User: Which surface of the target does this minibinder cover?

Expert: It covers a broad, largely nonpolar stretch of strands and loops on a trypsin domain protein from Pseudomonadota, using a helix, a long loop and a terminal strand. All structures and binding effects here are computed, not measured.

User: These are the starting sequences.

Target: MGAGFLIGDGRQVATAGHVLSGTEAVRVKLASGEWRPARVAGVDPSLDVALLRIEGEPDRPVTPAPAMPRQGQAIAAVGAPNGWGFSLSAGIVSRYGEASGMFQTQPMMQIDAPVTGGNSGGPVFNARGEAVGMVSFGKGAFNQAVPIGRVLEAAGEIERRAAIISPCQARANGEACG

Binder: SLSPEERLAAQQRFLRRLFREHREARREAAEAAAKGEKPKRPVILSVSPAELDGDEAPPPVVEIVPQ

Structure prediction before any mutation:
Amino acid sequence: MGAGFLIGDGRQVATAGHVLSGTEAVRVKLASGEWRPARVAGVDPSLDVALLRIEGEPDRPVTPAPAMPRQGQAIAAVGAPNGWGFSLSAGIVSRYGEASGMFQTQPMMQIDAPVTGGNSGGPVFNARGEAVGMVSFGKGAFNQAVPIGRVLEAAGEIERRAAIISPCQARANGEACG
Amino acid sequence: SLSPEERLAAQQRFLRRLFREHREARREAAEAAAKGEKPKRPVILSVSPAELDGDEAPPPVVEIVPQ
């Protein structure tokens, strides 16, 4: 279990791939406390990004920051601990890792905000309340976040692949996917 | 029964207050260091839900529960 946040049309949820541990069925508890069924749309294991789709009425997605925070700028990592409500940890951007994302313009973000397993997949906000990243533990670093632009790119890639591959596995028997 | 705009504003009020408290903690740590003292509180703050003011809302985070 872990945290996530709404993106895009308000029915897409970004989270960390390792939070899912290969499961296909997921439940999501919205910030309102409402539970929703969700399914895994896909995973980008190289970034530790997973995309879920929730059922029902859309909820408000985060506002992505138009620019990444500079080293030293304040950020807050937000988690959803089991039965305890939410947790927030304030810190700063420590640095950006140059080796990650060699084909991308936005390197991985290192933060000094204290994080736990309950923060995995959760959003990182700047002072304006804009999302700047997603907390990840996928490379063994507890203080690493995936930049929001890379999260959104991974989500877009996942959606494009789902549209191409298309249908249910039941079609293997010639049965119409309904 | 807040509108989406009212909910967003309430969330932003909480985040702004959190960052103000973080700036204050950083200032206190700098002052303590200048005197050769330990700061009274950590620069990195963790906040619980009980610390929301009445006009604030929880941040836009969701809980993920694999089946």

Each variant alters the binder's baseline, its best design so far. Loop residue Ile44 rests on target Asp112, Ala113 and Pro114. Is binding after I44Y up, down or flat?

Expert: Flat, by prediction, so the baseline stays. Tyrosine hydrogen-bonds to target Asp112 but leaves Ala113, perhaps an even trade.

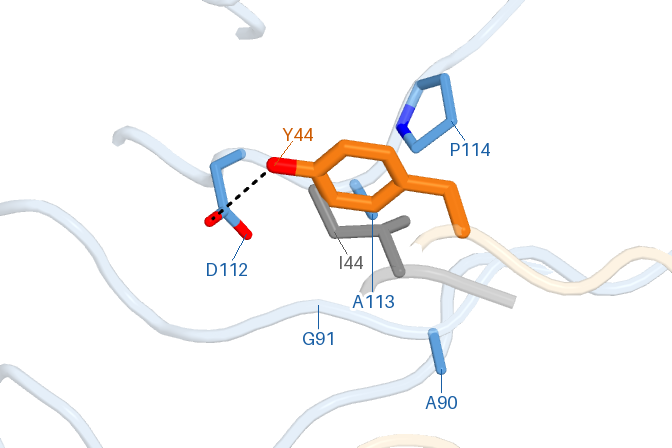
I44Y by target Asp112, Ala113 and Pro114, with the old side chain gray, the new orange and the target blue. Dashes in these pictures mark polar contacts in a single prediction; only those that persist from model to model count as bonds in the text.

User: Helix residue Leu8 lies against target Arg60. True or false: L8F strengthens binding.

Expert: False; predicted binding is essentially unchanged, and the substitution is dropped. The ring meets the same arginine, and a new salt bridge from binder Arg7 to target Asp59 brings no clear benefit.

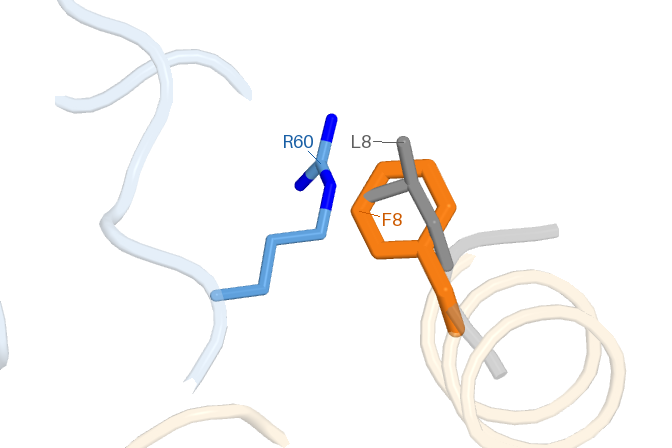
L8F by target Arg60.

User: Around the binder's strand, Pro60 touches target Phe125, Val65 touches Trp35, and Gln67 spans Ala25 to Arg27. Rate P60G, V65L and Q67W together as positive, negative or null for affinity.

Expert: Negative, the predictions say, so none stays. Gly60 gains a backbone bond to target Leu6 and Leu65 reaches Met1, but the Phe125 contact and position 67's backbone bond to Ala25 disappear. Those losses may outweigh the gains.

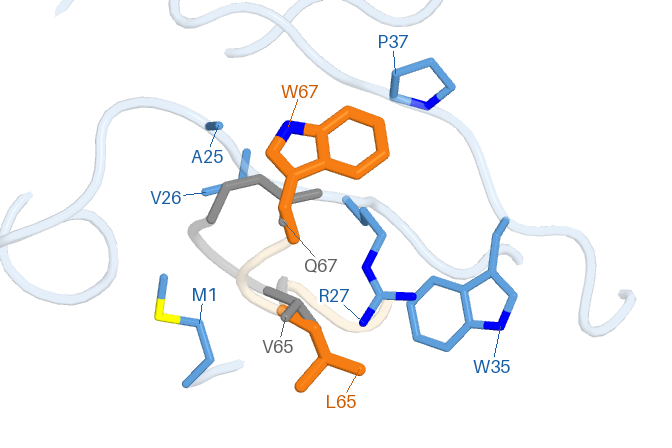
Q67W and V65L by target Ala25, Arg27 and Trp35.

User: In the binder's loop, Ser46 hydrogen-bonds to target Ser89, Val47 pairs backbones with Leu88, and Pro49 touches Gly85 and Phe86. What would you expect from S46E, V47G and P49A?

Expert: Probably nothing: predicted binding holds, as does the baseline. All three new residues merely graze the target, suggesting that the lost contacts contribute little here.

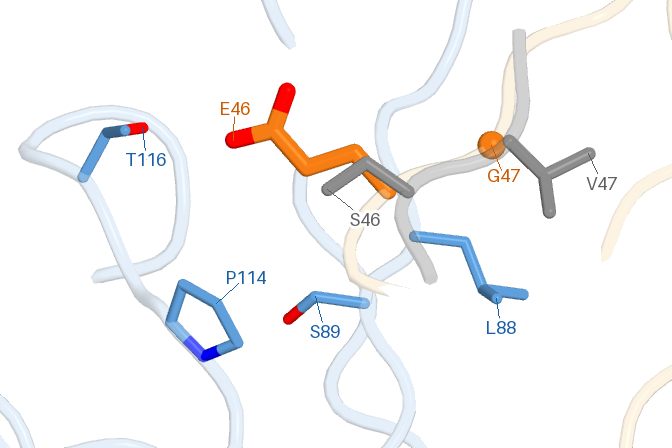
V47G and S46E by target Leu88 and Ser89.

User: In the strand, Val62 touches target Gly4, Val28 and Leu30, Val65 touches Trp35, and Pro66 touches Thr23. Up, down or flat after V62H, V65W and P66W?

Expert: Flat in the model, and none is kept. His62 reaches target Ala31, Trp65 reaches Asn82 and Trp66 reaches Leu20. However, binder Ile64 loses target Thr15 and Val19, so added bulk may displace existing packing.

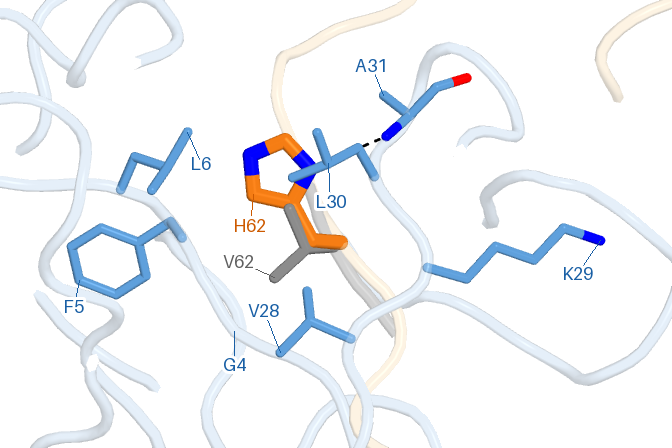
V62H by target Gly4, Leu30 and Ala31.

User: In the helix, Pro4 has a backbone hydrogen bond with target Arg60 and Leu15 brushes Leu88, Phe125 and Gly129; strand residue Val65 meets Trp35. True or false: P4L, L15V and V65H strengthen binding.

Expert: False; predicted binding weakens, and the baseline stands. Val15 touches target Gly129 and His65 adds Met1 and Arg27, but Leu4 has no steady partner. The helix also loses contacts with target Leu88, Ala90 and Gly91, suggesting poorer seating.

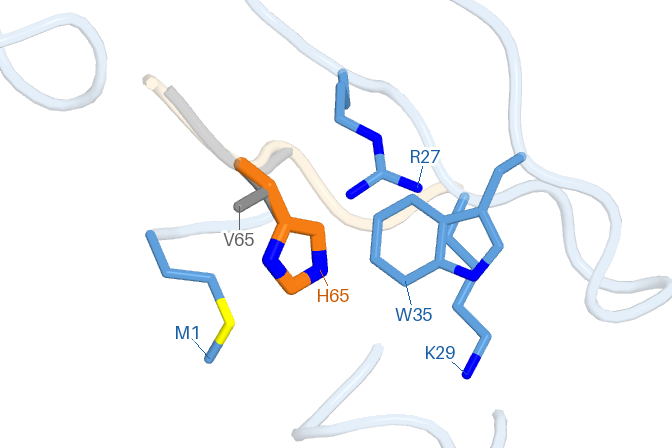
V65H by target Met1, Arg27 and Trp35.

User: Binder Leu8 touches target Arg60, Val47 pairs with Leu88, and loop residue Glu51 has no lasting contact. How do L8F, V47G and E51S rate?

Expert: Positive for predicted affinity, so all three enter the baseline. Phe8 and Gly47 preserve those interactions, Ser51 stays free, and binder Arg7 gains target Ser32 and Asp59. L8F alone makes that salt bridge without a predicted gain, so the contacts leave this result unexplained.

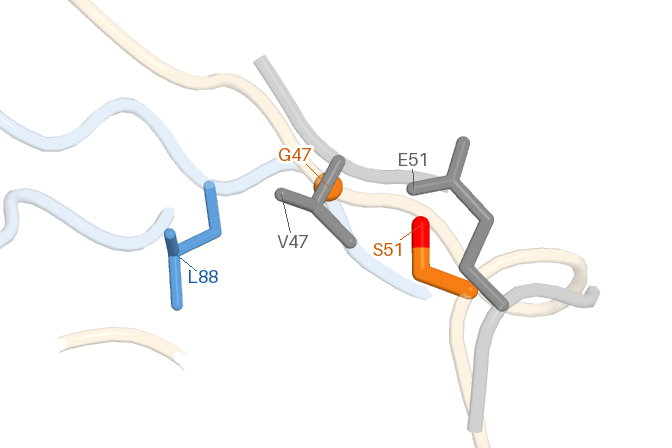
V47G and E51S, with target Leu88.

User: Binder Ile44 now touches target Asp112 and Pro114, Ser46 grazes Leu88 and Ser89, and Pro49 meets Phe86. What should I44N, S46E and P49A do?

Expert: They are expected to weaken binding and are discarded. Asn44 keeps only target Pro114, the other two make glancing contact, and binder Gly47 loses its backbone bond to target Leu88. The loop may be loosening.

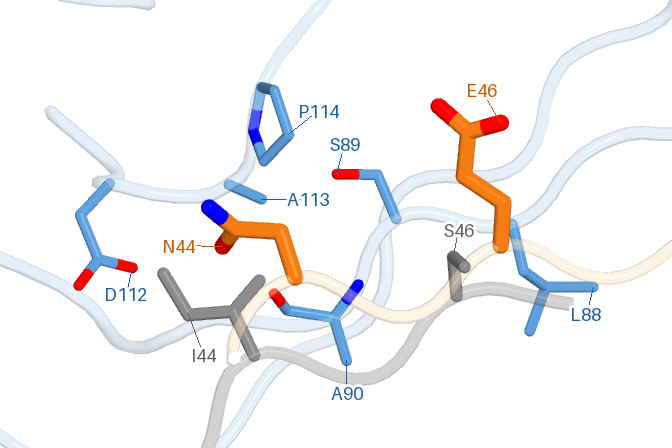
I44N and S46E by target Ser89, Asp112 and Pro114.

User: Helix residue Leu18 touches target Leu88, while Ile44 and Pro49 sit as before. Up, down or flat after L18F, I44N and P49A?

Expert: Up, by prediction, making this the baseline. Phe18 spreads over target Ala76, Leu88 and Ala90, a nonpolar patch suited to a ring. Asn44 now hydrogen-bonds to target Asp112 and the Ala90 backbone, while Ala49 skims Phe86. I44N and P49A also occur in the preceding, weaker variant, so context seems to matter, and no substitution earns sole credit.

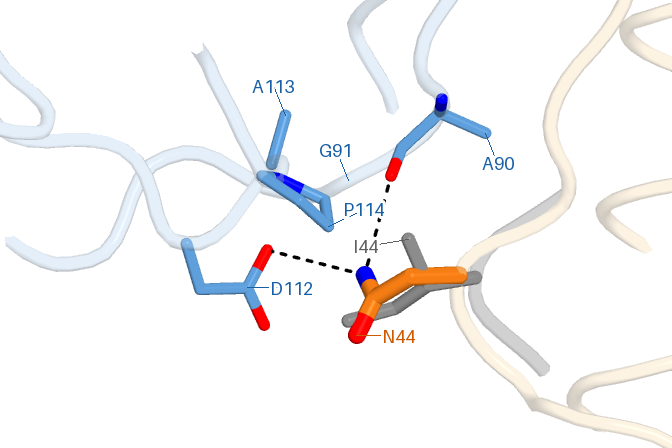
I44N by target Ala90, Asp112 and Pro114.

User: Helix residue His22 touches target Ala90 and hydrogen-bonds to Gly91. Ile64 nestles among target Gly2 to Gly4, Thr15, Val19 and Leu52, and Gln67 spans Ala25 to Arg27. True or false: H22F, I64L and Q67K strengthen binding.

Expert: False; modelled binding falls, so the baseline remains. Phe22 adds target Ala74 but loses the hydrogen bond, Leu64 packs less extensively, and Lys67 keeps only Ala25. Isoleucine's branching may fit that pocket better, though its effect is not isolated.

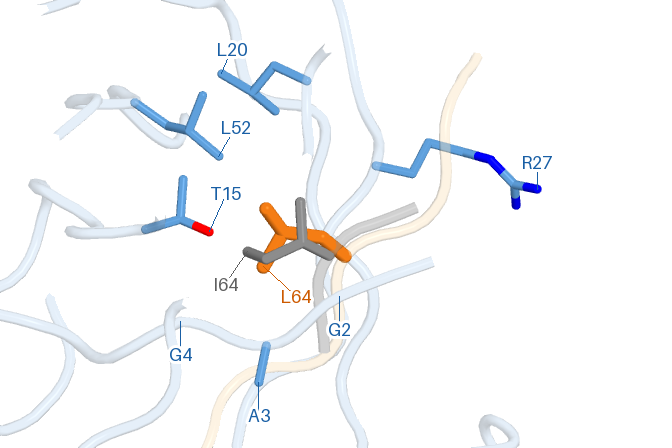
I64L by target Ala3, Thr15 and Leu52.

User: Binder Phe8 meets target Arg60, Asn44 bonds to Ala90 and Asp112, and loop residue Pro59 lies on Val78 and Phe86. How do F8Q, N44V and P59I rate?

Expert: Strongly negative in the prediction, and they are rejected. The binder has no reliable placement, so its contacts are unknown. Valine cannot make asparagine's side-chain hydrogen bonds, but Ile44 is tolerated earlier, so losing the ring or the rigid proline may also matter.

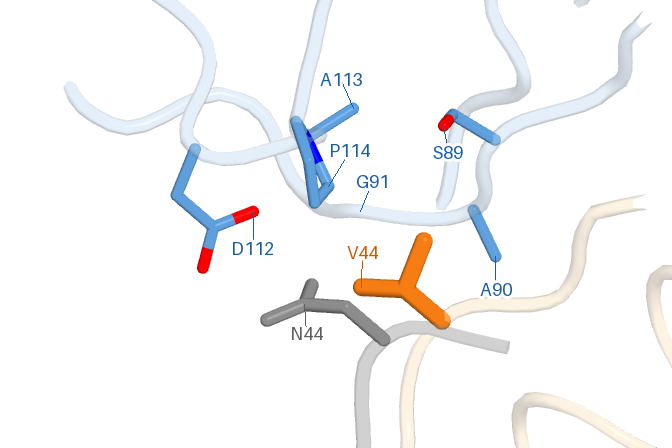
N44V laid onto the earlier design's pose, by target Ala90, Asp112 and Pro114.

User: Binder Pro59 covers target Val78 and Phe86, Pro60 meets Phe125, and Ile64 fills its pocket. What would you expect from P59N, P60R and I64Y?

Expert: Much weaker predicted binding, so none is retained. Again no dependable arrangement emerges. Polar replacements for the prolines may suit this nonpolar surface poorly, and tyrosine may overfill the pocket.

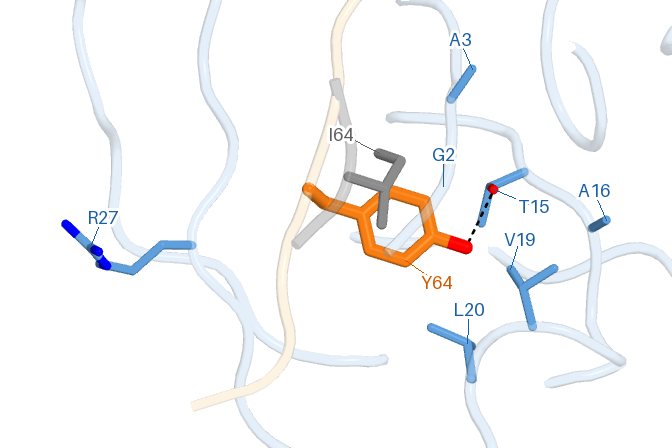
I64Y by target Ala3, Thr15 and Val19.

User: Binder Arg7 engages target Ser32 and Asp59, Phe18 covers Ala76, Leu88 and Ala90, and loop residue Leu52 meets Phe86. Up, down or flat after R7G, F18K and L52F?

Expert: Sharply down in the model, leaving the baseline in place. Phe52 keeps target Phe86, but Gly7 loses the salt bridge and Lys18 holds only Leu88. A charge on that nonpolar patch is plausibly costly, and glycine may destabilize the helix.

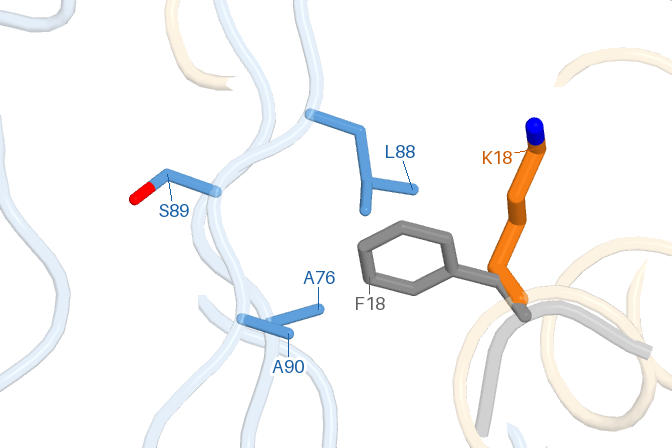
F18K by target Ala76, Leu88 and Ala90.

User: Binder His22 still touches target Ala90 and bonds to the Gly91 backbone. True or false: H22A strengthens binding.

Expert: True; predicted binding improves, and Ala22 joins the baseline. It scarcely reaches target Ala90, while binder Phe18 gains target Ser89. A small, helix-favoring residue may let the neighboring ring settle, outweighing the lost hydrogen bond.

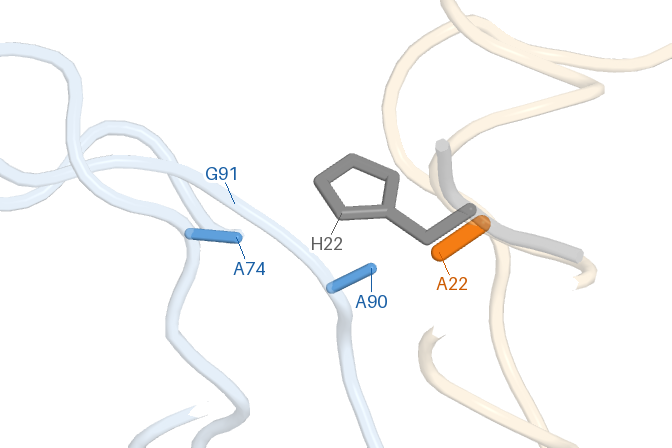
H22A by target Ala74, Ala90 and Gly91.

User: In the helix, Phe19 covers target Ala74 to Ala76, Asn126 and Ala127, and Arg26 brushes Gly91 and Ile92. Loop residue Ser48 brushes target Phe86. How do F19L, R26N and S48N rate?

Expert: Negative for predicted affinity, so they are dropped. Leu19 gains target Ala90 but loses Ala74 and Asn126, Asn26 has no steady contact, and Asn48 only skims the surface. Leucine may cover this patch less well than a ring.

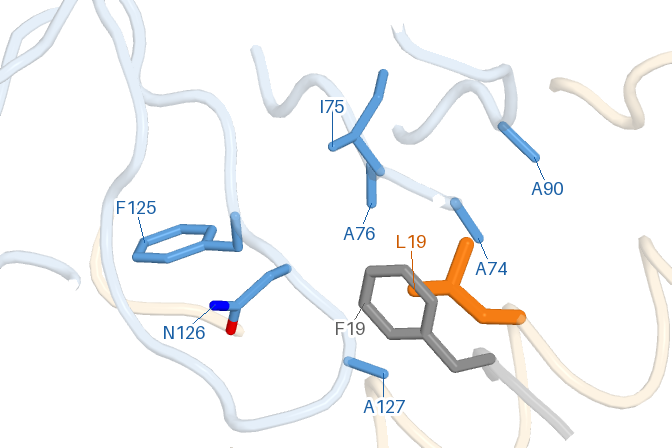
F19L by target Ala74, Ala76 and Asn126.

User: Loop residue Ala50 has no lasting target contact. What should A50S do?

Expert: Probably nothing; computed binding is about level, and the baseline stays. Serine also finds no steady partner, which likely explains it.

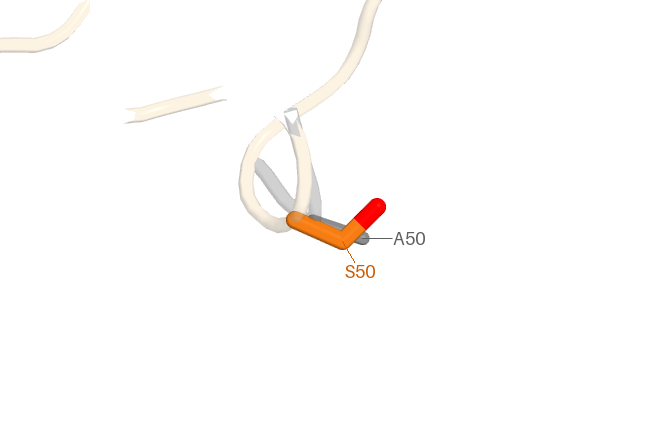
A50S, with no target residue close enough to draw.

User: Which design is best overall?

Expert: The one carrying L8F, L18F, H22A, I44N, V47G, P49A and E51S. It is predicted to bind far better than the start, with a confidently modelled interface.

Final binder: SLSPEERFAAQQRFLRRFFREAREARREAAEAAAKGEKPKRPVNLSGSAASLDGDEAPPPVVEIVPQ

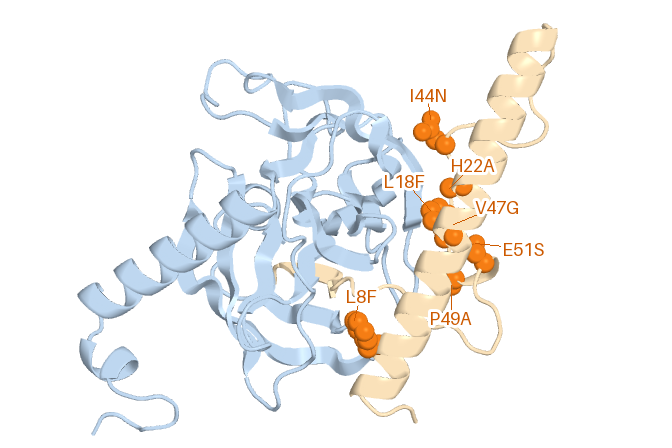
The final complex, with the target pale blue, the binder pale orange and changed side chains as orange spheres.

User: What does this target want from a binder?

Expert: The predictions favor a helix with aromatic residues at 14, 18 and 19 over target Phe86, Leu88 and Ala76, and a small residue at 22. The best design also sets Arg7 and Phe8 against target Asp59 and Arg60, and Asn44 against Asp112, though none shows a benefit alone.

They also favor backbone pairing, from the loop to target Leu88 and Ala90 and from the strand to Gly2, Gly4, Ala25, Arg27 and Lys29, with nonpolar packing by binder Pro59, Pro60 and Ile64. They disfavor variants that replace those three, put a charge at 18 or shrink 19, although that evidence comes from combined substitutions. Extra bulk along the strand brings no predicted gain.